# An antibody Fv against a winged helix-turn-helix regulator

The target was a winged helix-turn-helix transcriptional regulator from Rhizobium rosettiformans.

Target sequence: MFVESVTEIELDCTDRVALRRASDLFTSLSNPIRLAIILRVMKREWSVNEMAFDIALSQSALSQHLGKLRAAGVVTTRRAGQTVYYRCESLTIARLLEQMNSFPYND

Starting Fv, numbered sequentially along each chain: VH: QVQLQESGPGLVKPSQTLSLTCSFSGFSLSTIGQAVGWIRQPSGKGLEWLAHINYQDNKYYNPSLKSRLTISKDTSKNQVSLKITSVTAADTAVYFCARRNDYLGQIKDWGQGTLVTVSS VL: DIQMTQSTSSLSASVGDRVTITCRASQDVRKFLSWYQQKPGKAVKLLIYYAEILKSGVPSRFSGSGSGTDYTLTISSLQQEDFATYFCLQTNSGSLTFGQGTKLEIK

The two are predicted to dock like this:
Amino acid sequence: MFVESVTEIELDCTDRVALRRASDLFTSLSNPIRLAIILRVMKREWSVNEMAFDIALSQSALSQHLGKLRAAGVVTTRRAGQTVYYRCESLTIARLLEQMNSFPYND
Amino acid sequence: QVQLQESGPGLVKPSQTLSLTCSFSGFSLSTIGQAVGWIRQPSGKGLEWLAHINYQDNKYYNPSLKSRLTISKDTSKNQVSLKITSVTAADTAVYFCARRNDYLGQIKDWGQGTLVTVSS
Amino acid sequence: DIQMTQSTSSLSASVGDRVTITCRASQDVRKFLSWYQQKPGKAVKLLIYYAEILKSGVPSRFSGSGSGTDYTLTISSLQQEDFATYFCLQTNSGSLTFGQGTKLEIK
Repeated sequence: MFVESVTEIELDCTDRVALRRASDLFTSLSNPIRLAIILRVMKREWSVNEMAFDIALSQSALSQHLGKLRAAGVVTTRRAGQTVYYRCESLTIARLLEQMNSFPYND
Repeated sequence: QVQLQESGPGLVKPSQTLSLTCSFSGFSLSTIGQAVGWIRQPSGKGLEWLAHINYQDNKYYNPSLKSRLTISKDTSKNQVSLKITSVTAADTAVYFCARRNDYLGQIKDWGQGTLVTVSS
Repeated sequence: DIQMTQSTSSLSASVGDRVTITCRASQDVRKFLSWYQQKPGKAVKLLIYYAEILKSGVPSRFSGSGSGTDYTLTISSLQQEDFATYFCLQTNSGSLTFGQGTKLEIK
């Protein structure tokens, strides 16, 4: 459940933990490949092999991006046998995608 | 502010093609993540999605109506058009233009709707 | 194709009441569900997206919850302006499917 974080969170310039968390999140998202990953894993789970083929990346390059997203808490994993699946169910990411979609005026 | 306005014929005879145009402002369909589409509501009935087109020119149609629908866009004019061929009385409805989040899919903004009546 | 069912077509309530409206999906929609308010003569308004995120500007008495196939819109203390038709929309698949709508009427 998302607690109404807007009313519970103010990004105060003296709240170093909140600023670090925000900085880490924005850093993880500041890459077109990682944005393309997020758009896919928001819609459904993906294996590394399937996603690497679809994005046209090597598995090692994709794994580095997924590692950054996982470290930032953007994606989580589920294991089924030898296969690892990635997904994103983050309310924070859903809010950010809405705000990015709301930016007017430039492609 | 975002605005969408539907333009249509009001009255169409059976078997003809219904043409609708949505003119919008406050956003561009060339912007990443944008989509515009059409939804209709027959009198006293529920809402039915018809089609949408996104910033990449990907087109999506309601499968039950796909053979009769054509959606297109003119990004420079901020317009999206829908054609419905071979109309019948079942196509009588209020038609809404709608701005859609191409990532999450929700409809962010709706036009006021335009009534189209199919009558002989 | 995913069917969305709002089993209640009409609901009577008084100002101040807590009202709950439910949508059921024929299969998992992974929280890709949104809620809308429709009043005669006015543009349809988005209330809730991603099952539980309140659109900016929507009063906090509106809330959404649910996962999987079962989703709920709640109005915690009904106001005069809340009498309207409410419907859900699933966007998990390539086809968009609306619930039938629930008309909320003054008792």

All structures and effects on binding were computed, not measured, with each verdict resting on how a structure prediction model rated the interface.

## The edge of CDR-L1

The first variant changed K to L at VL position 31, where the lysine only grazed target L91. It was strongly disfavored by the calculation, and the starting design remained the reference. The model could not place the variant reliably, which so faint an original contact did not explain.

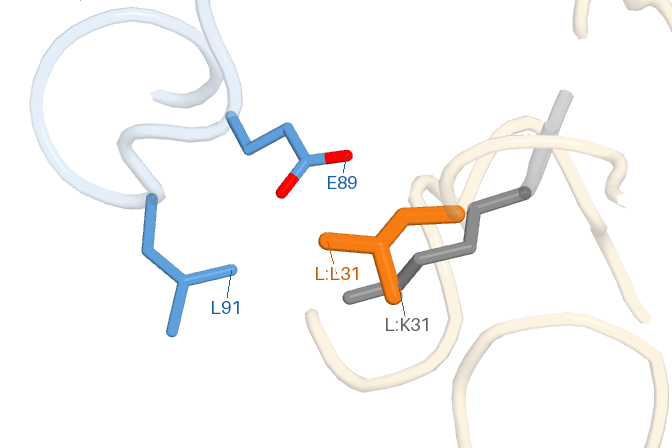
VL K31L near target E89 and L91, with the old side chain gray, the new one orange and the target blue. Throughout, dashed lines are the polar contacts of just the one model drawn; the text goes by what most predictions agree on, which may be fewer bonds.

## CDR-H3

Y to W at VH position 103 replaced a ring that lay against target L39 and L97. The mutation was predicted to be beneficial and entered the reference. Tryptophan kept both contacts and added target M100 and N101, while VH L104 gained target L97. The larger indole probably covered this mostly hydrophobic patch more fully.

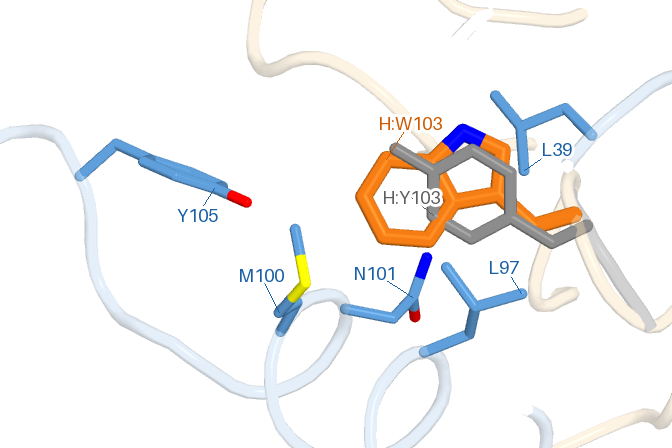
VH Y103W with target L39, L97, M100 and N101.

Next came R to K at VH position 99, whose arginine hydrogen-bonded to the backbone of target N101. This variant was far inferior by the score. Lysine only brushed that residue. Although it kept the charge, it may have lacked the reach and geometry of arginine's guanidinium group.

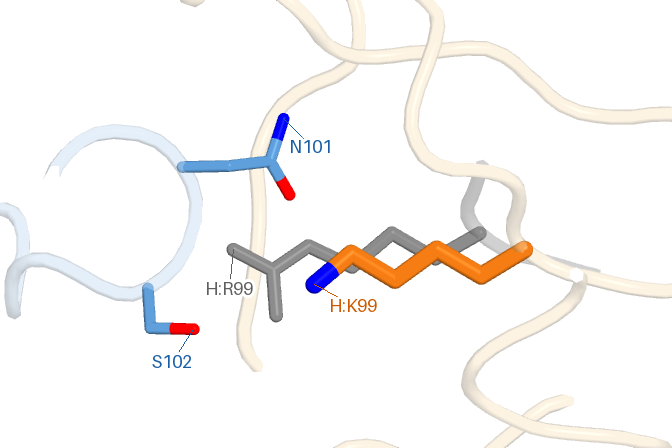
VH R99K beside target N101 and S102.

## Contacts across both chains

One variant paired G to R at VH position 33 with R to K at VL position 30. The backbone of VH G33 hydrogen-bonded to target N101. VL R30 bonded to the backbone of target M42 and K43, rested on R44 and lay near the like charge of R87. The calculation strongly disfavored the pair and gave no dependable complex. Crowding at the glycine site or loss of arginine's hydrogen bonds could have been responsible.

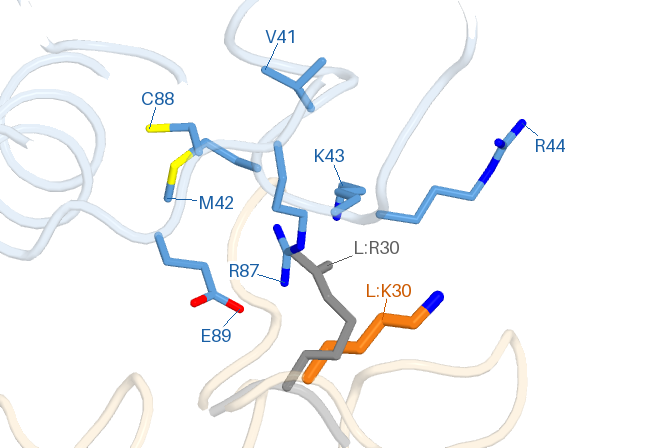
VL R30K among target M42, K43, R44 and R87.

Another combined N to Y at VH position 101, F to W at VL position 32 and Y to L at VL position 49. VH N101 hydrogen-bonded to target E98 and touched target N101. VL F32 lay on target M42 and K43, and VL Y49 on target E98. The set was predicted to be highly deleterious, with no reliable binding mode. Two larger rings may have overfilled the interface, but no mutation could be singled out.

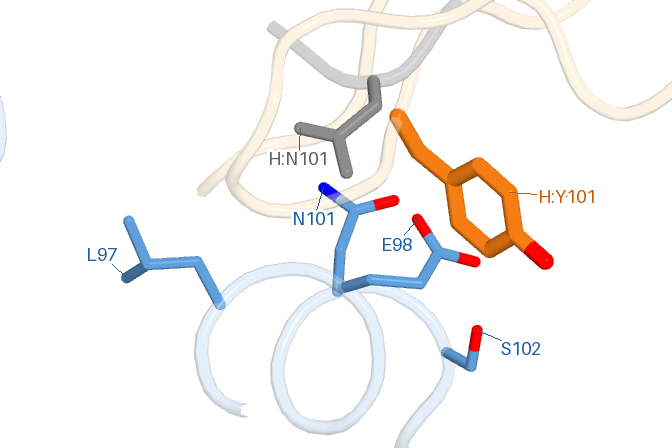
VH N101Y laid onto the earlier design's pose, near target L97, E98 and N101.

## CDR-H1 and its partners in VL

Q to V at VH position 34 came with T to S at VL position 91. The glutamine hydrogen-bonded to the backbone of target N101, while the threonine had no lasting target contact. Superior by the score, this variant became the reference.

Valine sat against target N101, as did VH T31, and serine grazed target K43. VH N101 gave up its earlier contacts for a bond to the backbone of target L97, and VH K108 gained one to the backbone of target E98. VH R99 lost its bond to the target, so that bond was evidently dispensable here. The loops may have settled into a closer fit, though neither mutation was tested alone.

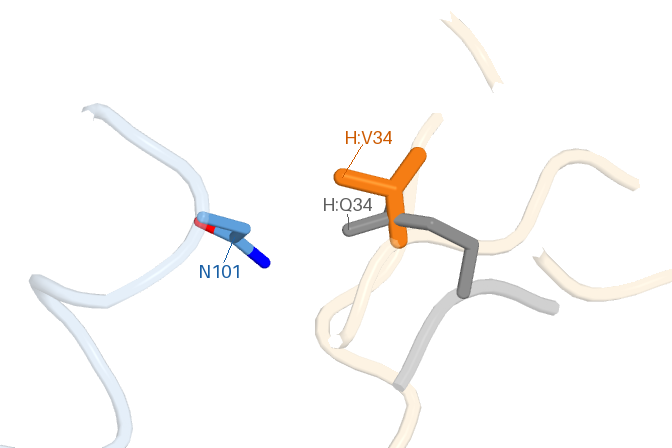
VH Q34V against target N101.

The next pair was I to P at VH position 32 and K to Y at VL position 55. Isoleucine lightly touched target M100, N101 and Y105, and lysine made no persistent contact. The predicted effect was neutral, leaving the reference unchanged. Proline and VH T31 met target Y105, and tyrosine met target E98. However, VL R30 lost a backbone hydrogen bond to target V41 and a salt bridge to E89, perhaps offsetting the gains.

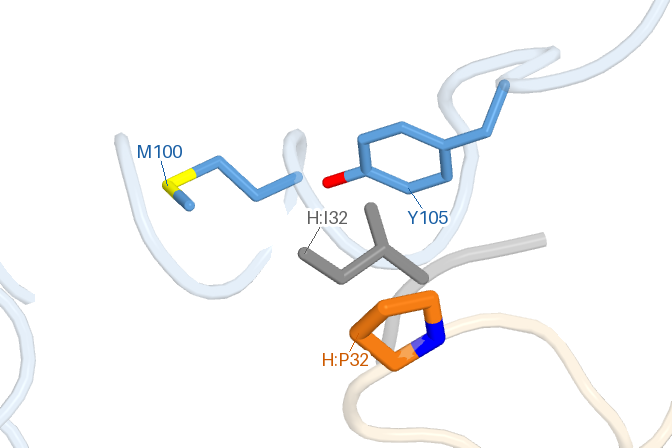
VH I32P near target M100 and Y105.

I to W at VH position 32 replaced the same loosely engaged isoleucine. The calculation disfavored it. Tryptophan contacted target L39, M100, F103 and Y105, and its backbone bonded to target N101 and F103. Meanwhile, VH V34 lost target N101, VH L104 lost target E98, and VH K108 lost its bond to that glutamate's backbone. Extra contact at the rim seemed to come at the expense of the center.

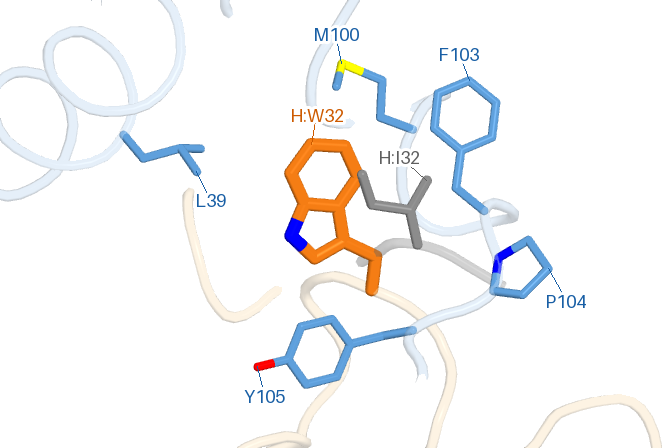
VH I32W with target L39, M100, F103 and Y105.

I to H at VH position 32, with its light contacts around target M100, was then combined with F to E at VL position 32, the ring on target M42 and K43. This variant was far inferior by the score and could not be positioned with confidence. Placing a carboxylate against methionine was a plausible cost, although histidine could also have contributed.

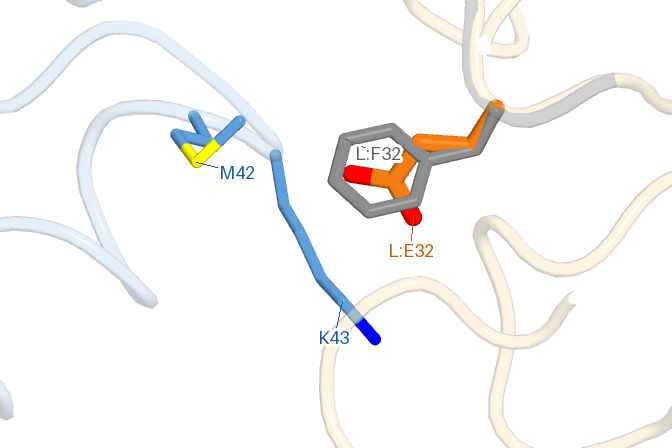
VL F32E laid onto the earlier design's pose, beside target M42 and K43.

## The surface from target M42 to N101

Three mutations followed: T to M at VH position 31, K to Y at VH position 108 and F to T at VL position 32. VH T31 rested on target N101. VH K108 formed a salt bridge and a backbone hydrogen bond with target E98, and also bonded to target N101. VL F32 covered target M42 and K43.

The combination was predicted to be deleterious. Methionine only skimmed target residues 101 to 105, and threonine scarcely reached target M42 and K43. Tyrosine retained contact with target E98 and the bond to N101, but could form no salt bridge. Lost charge pairing and thinner packing probably outweighed the new CDR-H1 backbone bonds to target F103 and Y105.

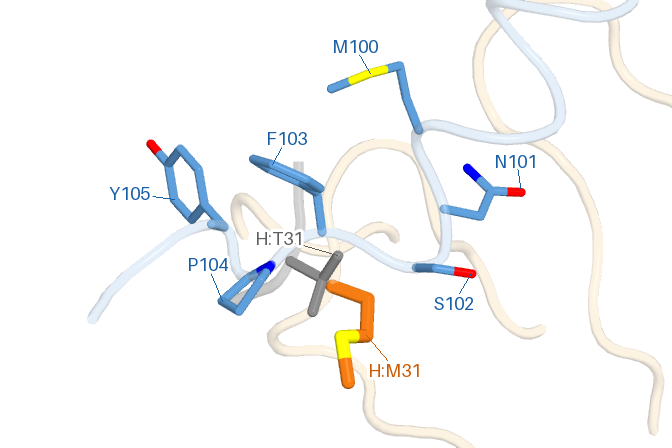
VH T31M alongside target N101 through Y105.

Another variant changed V to G at VH position 34, L to I at VH position 104 and K to T at VL position 31. Valine contacted target N101, leucine lay across target A94, L97 and E98, and lysine grazed target L91. The calculation strongly disfavored it, leaving its placement uncertain. Glycine removed a packing side chain, and isoleucine's earlier branching may have fitted the target helix poorly, but the effects were not separable.

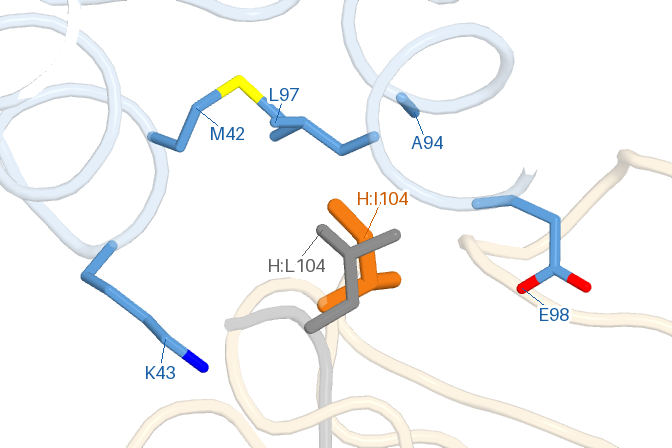
VH L104I near target A94, L97 and E98.

K to Y at VL position 55, a site without sustained target contact, was also tested alone. It was predicted to be neutral and was not retained. Tyrosine reached target E98 while VH L104 lost it, suggesting that one contact simply replaced another.

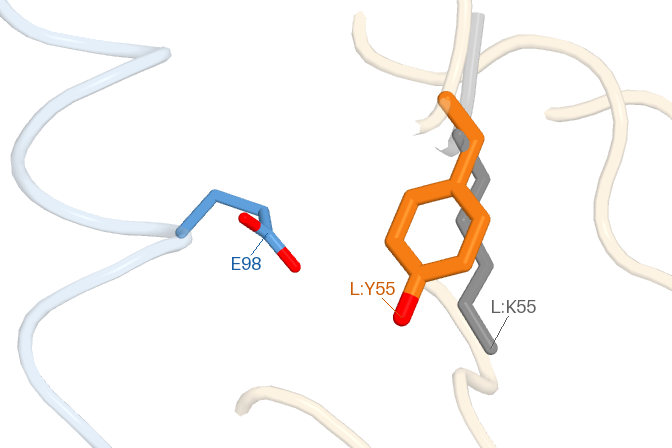
VL K55Y beside target E98.

## CDR-L3 and neighboring loops

N to D at VH position 101 was joined by L to D at VH position 104 and S to D at VL position 91. Asparagine bonded to the backbone of target L97, leucine covered target A94, L97 and E98, and serine brushed target K43. The variant was far inferior by the score, with no trustworthy arrangement of the complex. Acids near target E98 probably brought repulsion, and burying one in place of leucine would be costly.

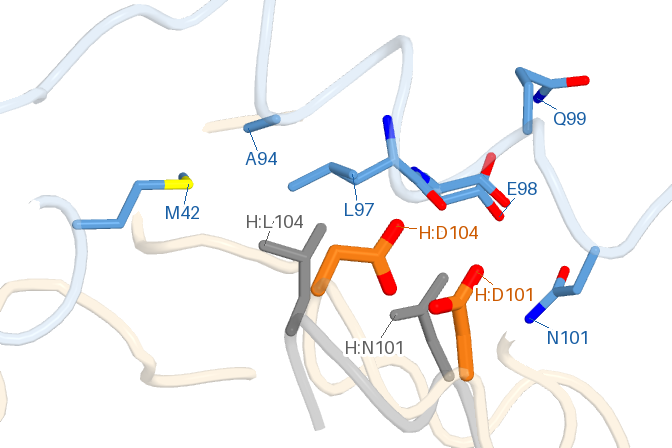
VH L104D and N101D laid onto the earlier design's pose, near target A94, L97 and E98.

Three VL mutations were then combined: K to L at position 31, K to Y at position 55 and N to V at position 92. K31 grazed target L91, K55 had no regular partner, and N92 hydrogen-bonded to the backbone of target K43. The calculation favored this variant, and it became the reference.

Leucine rested on target E89 and valine on K43, while tyrosine only brushed E98, which VH L104 lost. Nonpolar side chains may have suited the aliphatic stems of these charged residues. Yet K31L alone had been strongly disfavored in the starting design, and K55Y alone had been neutral. The gain could therefore have come from N92V or from the combination.

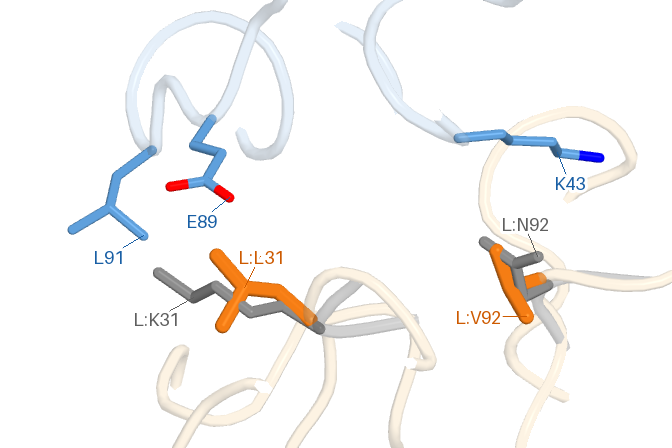
VL N92V and K31L with target K43, E89 and L91.

I to P at VH position 32 returned alongside G to T at VL position 94 and S to A at VL position 95. Isoleucine lightly touched target M100 and N101, and neither VL residue held a target contact. The variant was neutral by the score and was set aside. Proline met target Y105 and VL Y55 settled onto target E98, apparently adding little, while the new CDR-L3 residues remained unengaged.

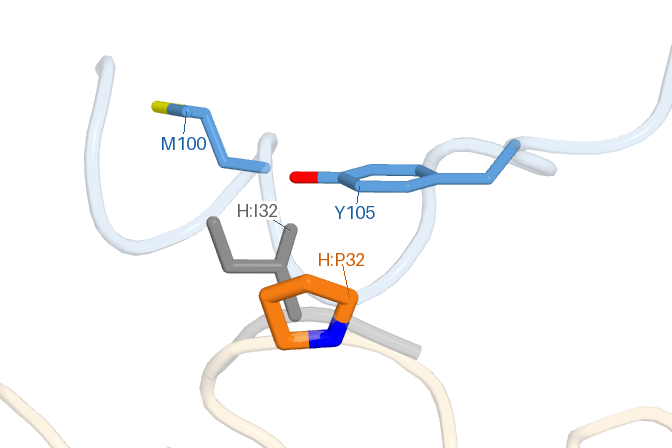
VH I32P beside target M100 and Y105.

## The resulting interface

The best design carried VH Q34V and Y103W with VL K31L, K55Y, T91S and N92V. It was far superior to the start by the score, and its predicted interface was moderately confident.

Final sequence: VH: QVQLQESGPGLVKPSQTLSLTCSFSGFSLSTIGVAVGWIRQPSGKGLEWLAHINYQDNKYYNPSLKSRLTISKDTSKNQVSLKITSVTAADTAVYFCARRNDWLGQIKDWGQGTLVTVSS VL: DIQMTQSTSSLSASVGDRVTITCRASQDVRLFLSWYQQKPGKAVKLLIYYAEILYSGVPSRFSGSGSGTDYTLTISSLQQEDFATYFCLQSVSGSLTFGQGTKLEIK

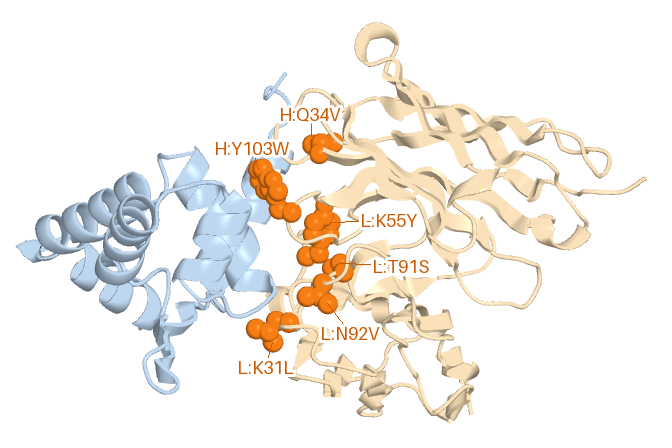
The whole final complex, with the target pale blue, the binder pale orange and side chains that differ from the start as orange spheres.

The predictions favored a hydrophobic center, with a large aromatic at VH 103 on target L39, L97 and M100, and leucine at VH 104 on target A94 and L97. The tryptophan was the only gain isolated to one mutation. Beside this center, VH Q106 and K108 supplied a hydrogen bond and a positive charge for target E98. Compact VH T31, G33 and V34 met target N101.

In VL, the favored design had R30 bonding to the backbone of target V41 and M42 and pairing with E89. Aromatic F32 and Y50 covered target M42, while aliphatic L31, I53 and V92 lay against target E89, L91 and K43, respectively.

The calculations argued against tryptophan at VH 32 and, in the background tested, lysine at VH 99. With less certainty, because the mutations came in groups, they also disfavored acids near target E98, replacing VL F32 and giving up the salt bridge from VH K108.